# Mutating a nanobody against MarR

The target was the multiple antibiotic resistance protein MarR from Pelagimonas.

Target sequence: MKTSKIAQPMPLPIGSLLHHLARRIETETSEALCDINLPLREFSLLIRLSVHPGLCQRDYAEQLAVDVSTFGRMVDRLVHQGLLERRNMPVDRRSKSLRLLPAGQDRLAAGYVHVAAVEKRVLAPLPPDQQQTFRTMLGLLSPPQDG

Starting nanobody (VHH), numbered sequentially rather than by an antibody scheme: QVQLVESGGGPVEAGGSLRLSCAASGRTSSAMAMAWFRQAPGKEREFLSVLLWYSGSASIADSVKGRFTMSRDPAKITVYLQMNGLKPEDTAVYYCAARPIVYYNGYPDPSEYDDWGQGTQVTVSS

The predicted pose of the binder on its target:
């Protein structure tokens, strides 16, 4: 006869639970984005370009907390793939800004399709009505970022 | 560019309901957010709701919460604004707008939207 004891998960502090969930989402998103040859940091850059276009490279590197040499290699790779381009800044002739190209916009959109699939998988243990409740609660607990 | 066409406006009696539609075409993507605004005569545009296309997740402004809901039809690339319990104060031109998804609270600011529909008039009579 099978043992019918149901083990309860050990209780964990909420910070630990959130950390584990965030790392799971980050890992699964990175793996999913491999299907479209898009490292997670590069996906983040595409998001920034779509939201705040026309900033100089230094501004994007600071927003992503990435050192200059690593950021330069990221941009070189994306330019080589035709996803973005460097342009001269109107004010400072030696500075370059970045512009998201149509292929980059398409890659960003494909990235969001993968993000949706990851979120669907991560939330699957919850009933559908509780999935929406969970998203709402996360929004209530995550106040607007500094502007 | 995303082209946006609103429909479903018109006259309605107080207490009635309307469903507005906004069909999106052109360079649409899962990376966009779509929003409803309204503008009453002599007033500034008021944020009503936003929906993130990739997930279908939506948020409604407090001023209309409980009466208005936003939804989508992913097959038609169309968003809806269901408006119940309409009041004369809801009389306005209703606009659909689109922008890239953001990770900060910029959705209520109409100046952050690049693409707008022509608007559809809603007139609520007493």
């Amino acid at each position: 006869m099978k043992t019918s004891k149901i083990a309860q998960p050990m209780p964990l502090p909420i910070g630990s639970l959130l950390h584990h969930l965030a790392r799971r989402i980050e890992t699964e998103t990175s793996e999913a984005l491999c299907d479209i040859n898009l490292p997670l940091r590069e996906f983040s850059l595409l998001i920034r370009l779509s939201v705040h276009p026309g900033l100089c490279q230094r501004d994007y590197a600071e927003q992503l907390a990435v050192d200059v040499s690593t950021f330069g290699r990221m941009v070189d790779r994306l330019v080589h793939q035709g996803l973005l381009e460097r342009r001269n800044m109107p004010v400072d002739r030696r500075s370059k800004s970045l512009r998201l190209l149509p292929a980059g916009q398409d890659r960003l959109a494909a990235g969001y399709v993968h993000v949706a699939a990851v979120e669907k998988r991560v939330l699957a243990p919850l009933p559908p009505d509780q999935q929406q409740t969970f998203r709402t609660m996360l929004g209530l607990l995550s106040p607007p970022q500094d502007g | 560019q995303v082209q946006l066409v609103e429909s479903g406006g018109g006259p309605v009696e107080a207490g009635g309901s309307l469903r507005l539609s906004c069909a999106a075409s052109g360079r649409t993507s899962s990376a966009m957010a779509m929003a409803w605004f309204r503008q009453a005569p002599g007033k500034e545009r008021e944020f009503l709701s936003v929906l993130l296309w990739y997930s279908g997740s939506a948020s409604i402004a407090d001023s209309v919460k409980g009466r208005f809901t936003m939804s989508r039809d992913p097959a038609k690339i169309t968003v809806y604004l269901q408006m119940n319990g309409l009041k004369p104060e809801d009389t306005a031109v209703y606009y659909c707008a689109a922008r890239p998804i953001v990770y900060y609270n910029g959705y209520p600011d109409p100046s952050e939207y690049d693409d707008w529909g022509q608007g559809t008039q809603v007139t609520v009579s007493s």

The site spanned MarR's helical residues Ile47 to Val51, the adjoining loop residue His52, and a helical stretch from Pro102 to Glu119. All structures and binding effects here were computed from a model of the interface, not measured.

The binder's CDR1 anchored Arg27 to target Gln105 and Asp106 and rested Ala31 on Leu108 and Tyr112. CDR2 also reached Tyr112, while CDR3 covered both that ring and the patch around Val51.

## Trial 1: Arg99→Lys

Binder Arg99, in CDR3, only grazed target Val51. The complex bearing Arg99→Lys was predicted to be far looser than with the starting design, the current lead. No reliable pose emerged. So small a contact cannot explain this, though arginine may have supported the loop's shape.

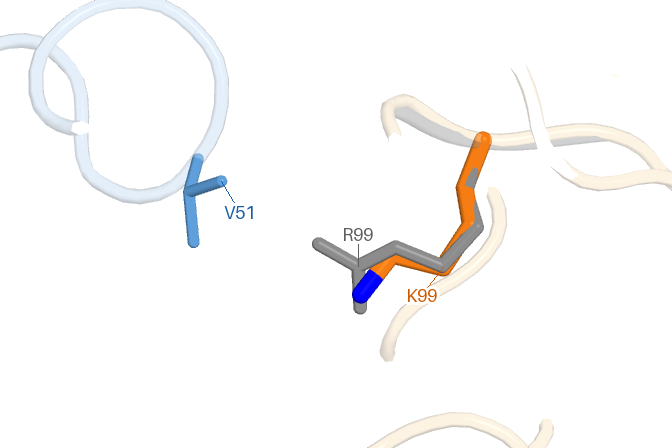
Arg99→Lys overlaid on the earlier pose near Val51, with the old side chain gray, the new one orange and target residues blue. These views use one predicted model apiece and draw its polar contacts as dashes; a bond that most other predictions lack is treated as absent in the text.

## Trial 2: Ser55→Asp and Tyr103→Ile

Binder Ser55, in CDR2, brushed target Glu119 and Arg135, while Tyr103, in CDR3, lay against Ile47. For this variant, binding probably deteriorated sharply. It could not be placed confidently. Branched isoleucine may substitute poorly for a flat ring, but the two mutations were not separated.

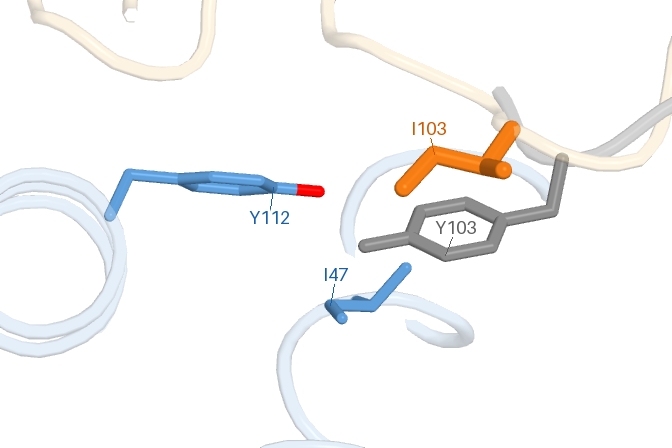
Tyr103→Ile overlaid on the earlier pose, with target Ile47 and Tyr112.

## Trial 3: Ser55→Asp and Tyr103→Ser

The same aspartate was paired with serine in place of the binder tyrosine covering target Ile47. Predicted affinity fell steeply. Again the pose was uncertain. Serine offers little nonpolar surface, although the shared aspartate remained a possible cause.

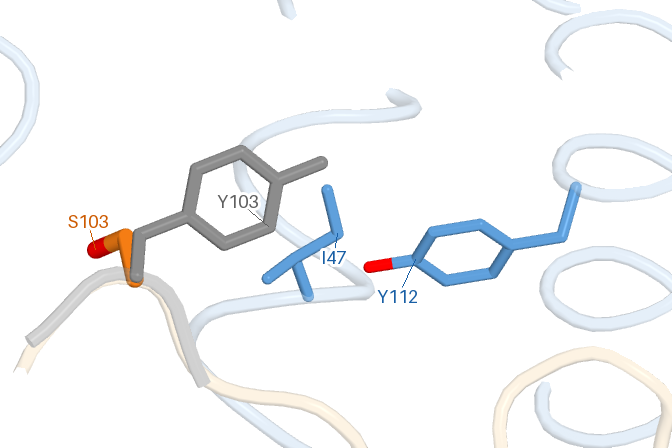
Tyr103→Ser overlaid on the earlier pose, with target Ile47 and Tyr112.

## Trial 4: Ile101→Val

Binder Ile101, in CDR3, rested on target Tyr112. Following Ile101→Val, the nanobody was expected to bind much less tightly. No dependable pose remained. Valine is only one carbon smaller, suggesting that this contact needed isoleucine's full reach.

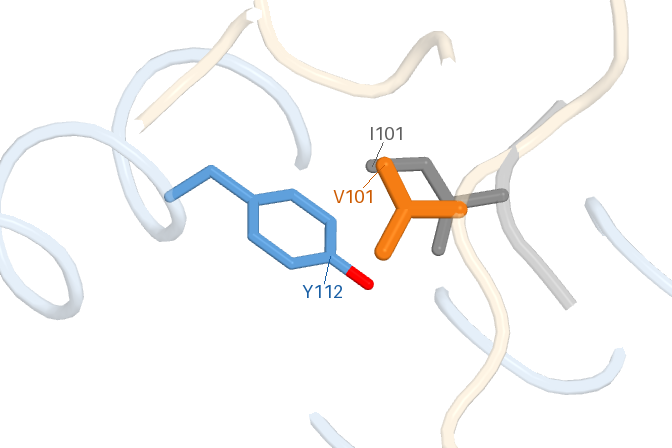
Ile101→Val beside target Tyr112.

## Trial 5: Tyr103→Phe and Glu112→Lys

Binder Tyr103 covered target Ile47, whereas the binder's Glu112, also in CDR3, made no lasting contact. With both mutations, the nanobody was predicted to bind better, and it became the current lead.

Phe103 retained the Ile47 contact, Lys112 stayed clear of the target, and binder Asn105 gained a hydrogen bond to target Asp146 in the C-terminal tail. A ring without its hydroxyl plausibly suited the nonpolar neighbor, but the charge reversal could have contributed indirectly.

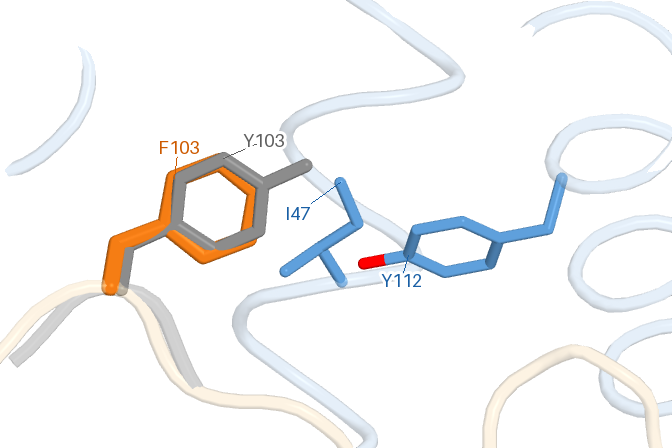
Tyr103→Phe with target Ile47 and Tyr112.

## Trial 6: Ser30→Ala and Val102→Thr

Binder Ser30, in CDR1, hydrogen-bonded to the backbone of target Ala109, and Val102, in CDR3, sat against Val51. The predicted consequence of mutating both was stronger binding, so the pair was carried into the current lead.

Ala30 gave up the hydrogen bond and lightly touched target Ala109, Tyr112 and Val113, a largely nonpolar patch that may suit a methyl group. Thr102, shaped like valine, stayed on Val51. These contacts did not clearly explain the gain or assign it to either mutation.

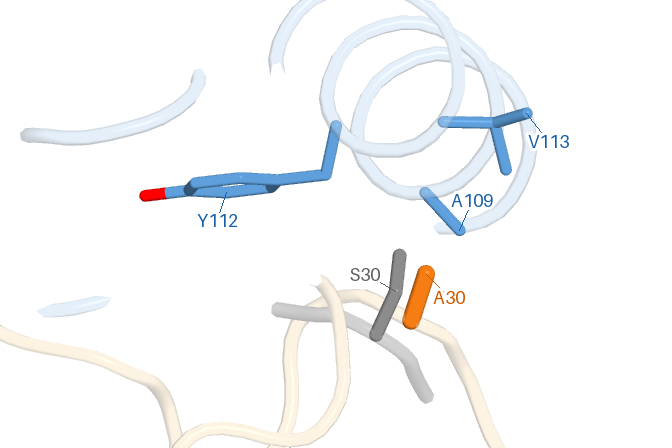
Ser30→Ala near target Ala109, Tyr112 and Val113.

## Trial 7: Ala30→Gly and Thr102→Asn

Binder Ala30 skimmed that nonpolar patch, and Thr102 leaned on target Val51. The resulting complex was likely much looser than with the current lead. Gly30 no longer reached Val113, and although Asn102 still met Val51, binder Tyr104 lost it. Glycine's flexibility or asparagine's different shape may have unsettled the loops.

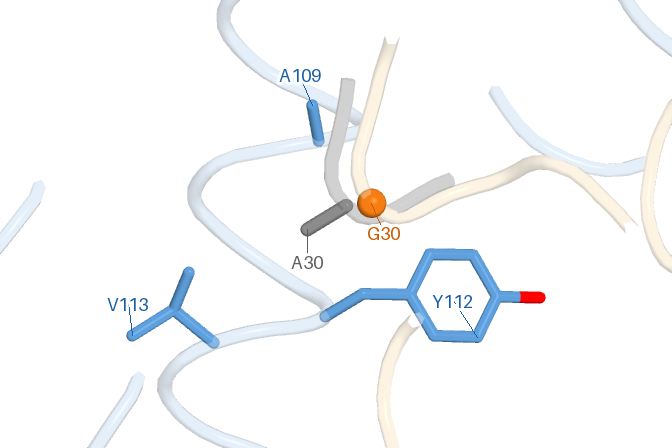
Ala30→Gly near target Ala109, Tyr112 and Val113.

## Trial 8: Thr102→Val and Tyr104→Gly

Binder Thr102 touched target Val51. Tyr104, also in CDR3, hydrogen-bonded to Arg48 and lay against Val51, His52 and tail residues Gln145 to Gly147. For this variant, predicted binding weakened.

Val102 kept its contact, but Gly104 made only a backbone-to-backbone hydrogen bond with Gln145. Binder Arg27 and Pro100 also lost their packing against target Pro102 and Ser50, respectively. Removing the broad ring was the likelier cause, though the valine confounded the comparison.

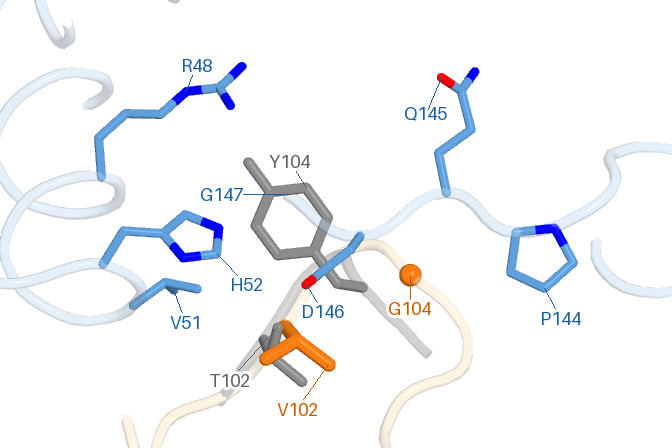
Tyr104→Gly and Thr102→Val with target Arg48, Val51, His52 and Pro144 to Gly147.

## Trial 9: Arg99→Met and Thr102→Leu

Both binder residues met target Val51, Arg99 only faintly. Computed affinity dropped heavily.

Met99 had no stable contact, Leu102 stayed on Val51, and the pose shifted. New contacts with target His52, Tyr112 and Arg135 came at the expense of packing on Ser50, Pro102 and Leu108. Losing arginine may have reshaped CDR3, consistent with trial 1, or the larger leucine may have displaced it.

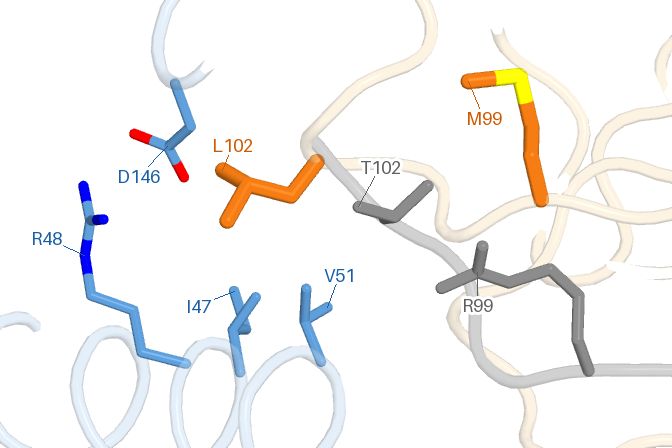
Thr102→Leu and Arg99→Met with target Ile47, Arg48, Val51 and Asp146.

## Trial 10: Tyr104→Ile

Binder Tyr104 bridged target Arg48, Val51, His52 and the tail. Following Tyr104→Ile, the nanobody was expected to bind less tightly. Isoleucine reached only His52 and Gln145 and could not hydrogen-bond to Arg48. Hydrophobic bulk alone apparently could not replace tyrosine's ring and hydroxyl.

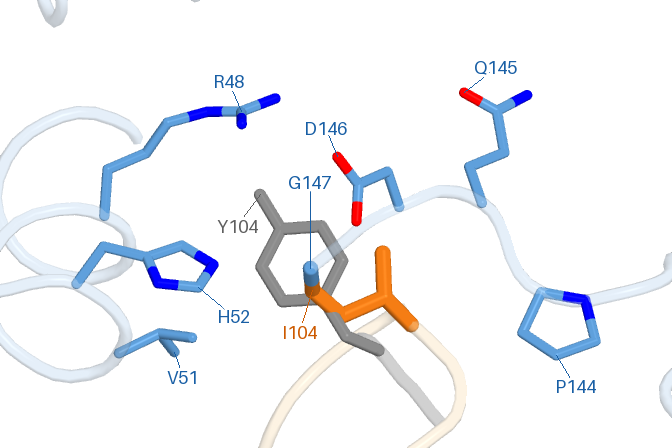
Tyr104→Ile with target Arg48, Val51, His52 and Pro144 to Gly147.

## Trial 11: Ser55→Asp and Phe103→Ser

Binder Ser55 lay at the fringe of target Glu119 and Arg135, and Phe103 covered Ile47. With these mutations, the nanobody was predicted to bind worse.

Asp55 formed a salt bridge with Arg135, though close to the like-charged Glu119. Ser103 made no lasting contact, and binder Tyr104 lost target Val51, His52 and Gly147. The ring at 103 may therefore have braced its neighbor.

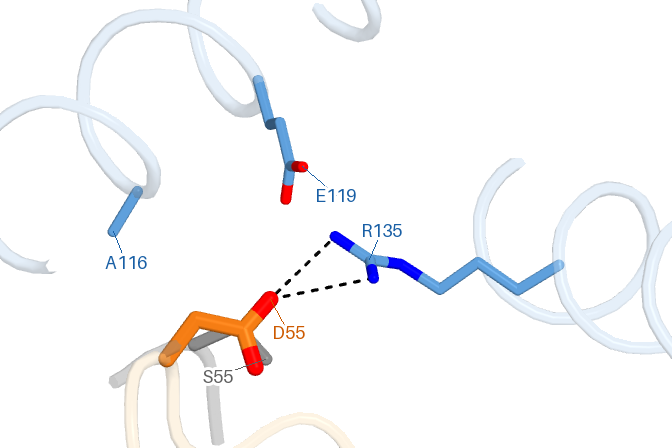
Ser55→Asp with target Ala116, Glu119 and Arg135.

## Trial 12: Tyr54→Val and Tyr104→His

Binder Tyr54, in CDR2, lay across target Tyr112, Val115, Ala116 and Glu119, hydrogen-bonding to the last. Tyr104 spanned the Val51 patch and the tail. The modelled result of replacing both was severe impairment. No credible pose was found. Both replacements were smaller and probably left surface uncovered, but their shares were unknown.

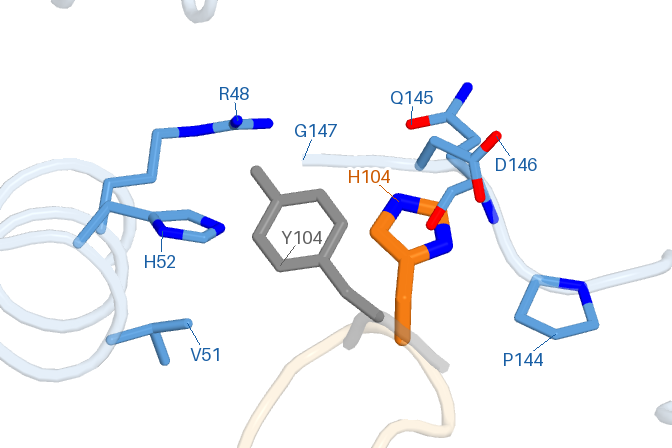
Tyr104→His overlaid on the earlier pose, with target Arg48, Val51, His52 and Pro144 to Gly147.

## Trial 13: Ser55→Asp

Binder Ser55, in marginal contact with target Glu119 and Arg135, was now mutated alone. The complex bearing Ser55→Asp was likely tighter, and this variant became the current lead.

Asp55 again paired with Arg135, and binder Phe103 gained contact with target Arg48. The salt bridge apparently outweighed repulsion from Glu119. The comparison also traced trial 11's predicted loss to Phe103→Ser, and suggested that position 103 was the problem in trials 2 and 3.

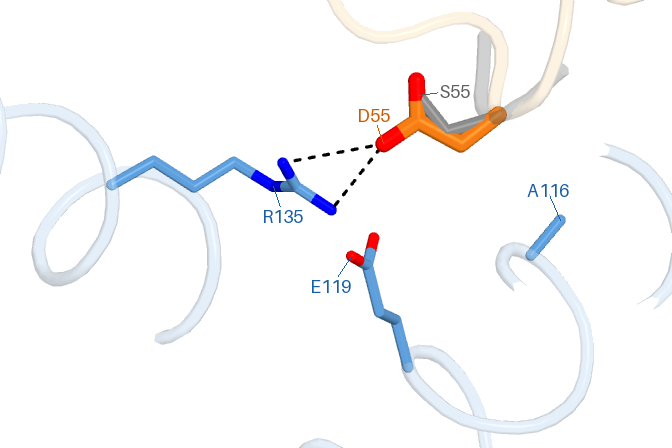
Ser55→Asp beside target Ala116, Glu119 and Arg135.

## Trial 14: Asp55→Tyr and Ser57→Gln

Binder Asp55 held the salt bridge to target Arg135, which Ser57, also in CDR2, just reached. For this variant, binding probably deteriorated greatly. Its pose was unresolved. Tyrosine removed the charge pair, and either larger side chain may have crowded the site.

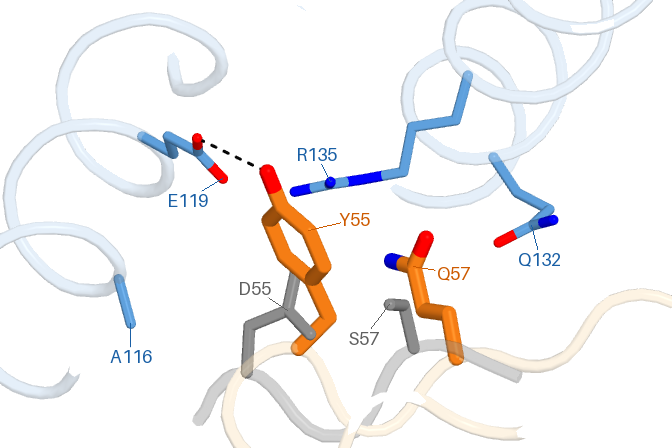
Asp55→Tyr and Ser57→Gln with target Ala116, Glu119, Gln132 and Arg135.

## Trial 15: Ser29→Val

Binder Ser29, in CDR1, glanced off target Ala109. Predicted affinity was essentially unchanged, and the current lead was retained. Val29 made no persistent contact, suggesting that this position contributed little.

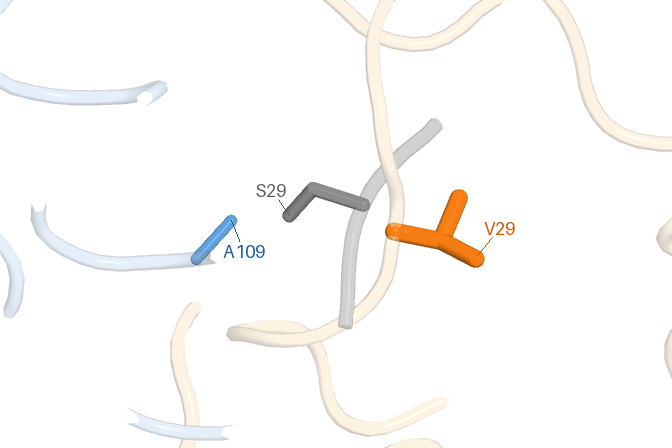
Ser29→Val near target Ala109.

## The final design

The best design came from trial 13 and carried Ser30→Ala, Ser55→Asp, Val102→Thr, Tyr103→Phe and Glu112→Lys. It had a confidently modelled interface and was predicted to bind far better than the starting nanobody.

Final sequence: QVQLVESGGGPVEAGGSLRLSCAASGRTSAAMAMAWFRQAPGKEREFLSVLLWYDGSASIADSVKGRFTMSRDPAKITVYLQMNGLKPEDTAVYYCAARPITFYNGYPDPSKYDDWGQGTQVTVSS

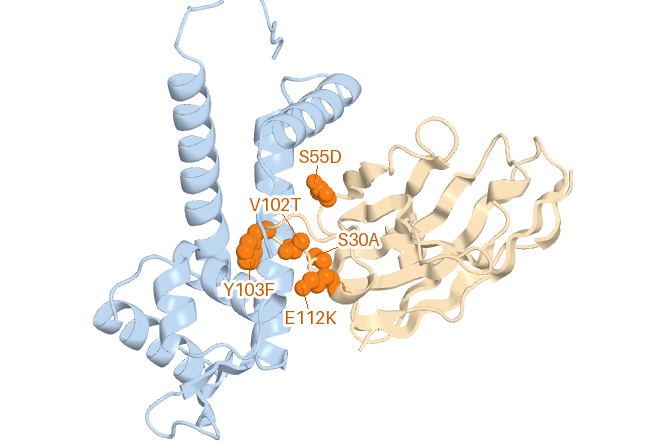
The final complex, with MarR pale blue, the nanobody pale orange and the mutated side chains as orange spheres.

## What MarR asks of a binder

In CDR3, the predictions favored phenylalanine at 103 against target Ile47, Arg48 and Val51, tyrosine at 104 between His52 and the tail, and isoleucine at 101 on Tyr112. A compact, branched residue such as threonine suited 102, and Arg99 was best kept despite its minimal contact.

Elsewhere, the favored design laid Tyr54 along the target helix and paired two charges, binder Asp55 with target Arg135 and binder Arg27 with target Asp106, although Arg27 was never varied. Alanine suited position 30, while 29 tolerated valine.

The predictions argued against shortening Ile101 or removing the rings at 103 and 104. Less certainly, because these mutations came in pairs, they disfavored shrinking Tyr54, glycine at 30, asparagine or leucine at 102, and bulky residues at 55 and 57.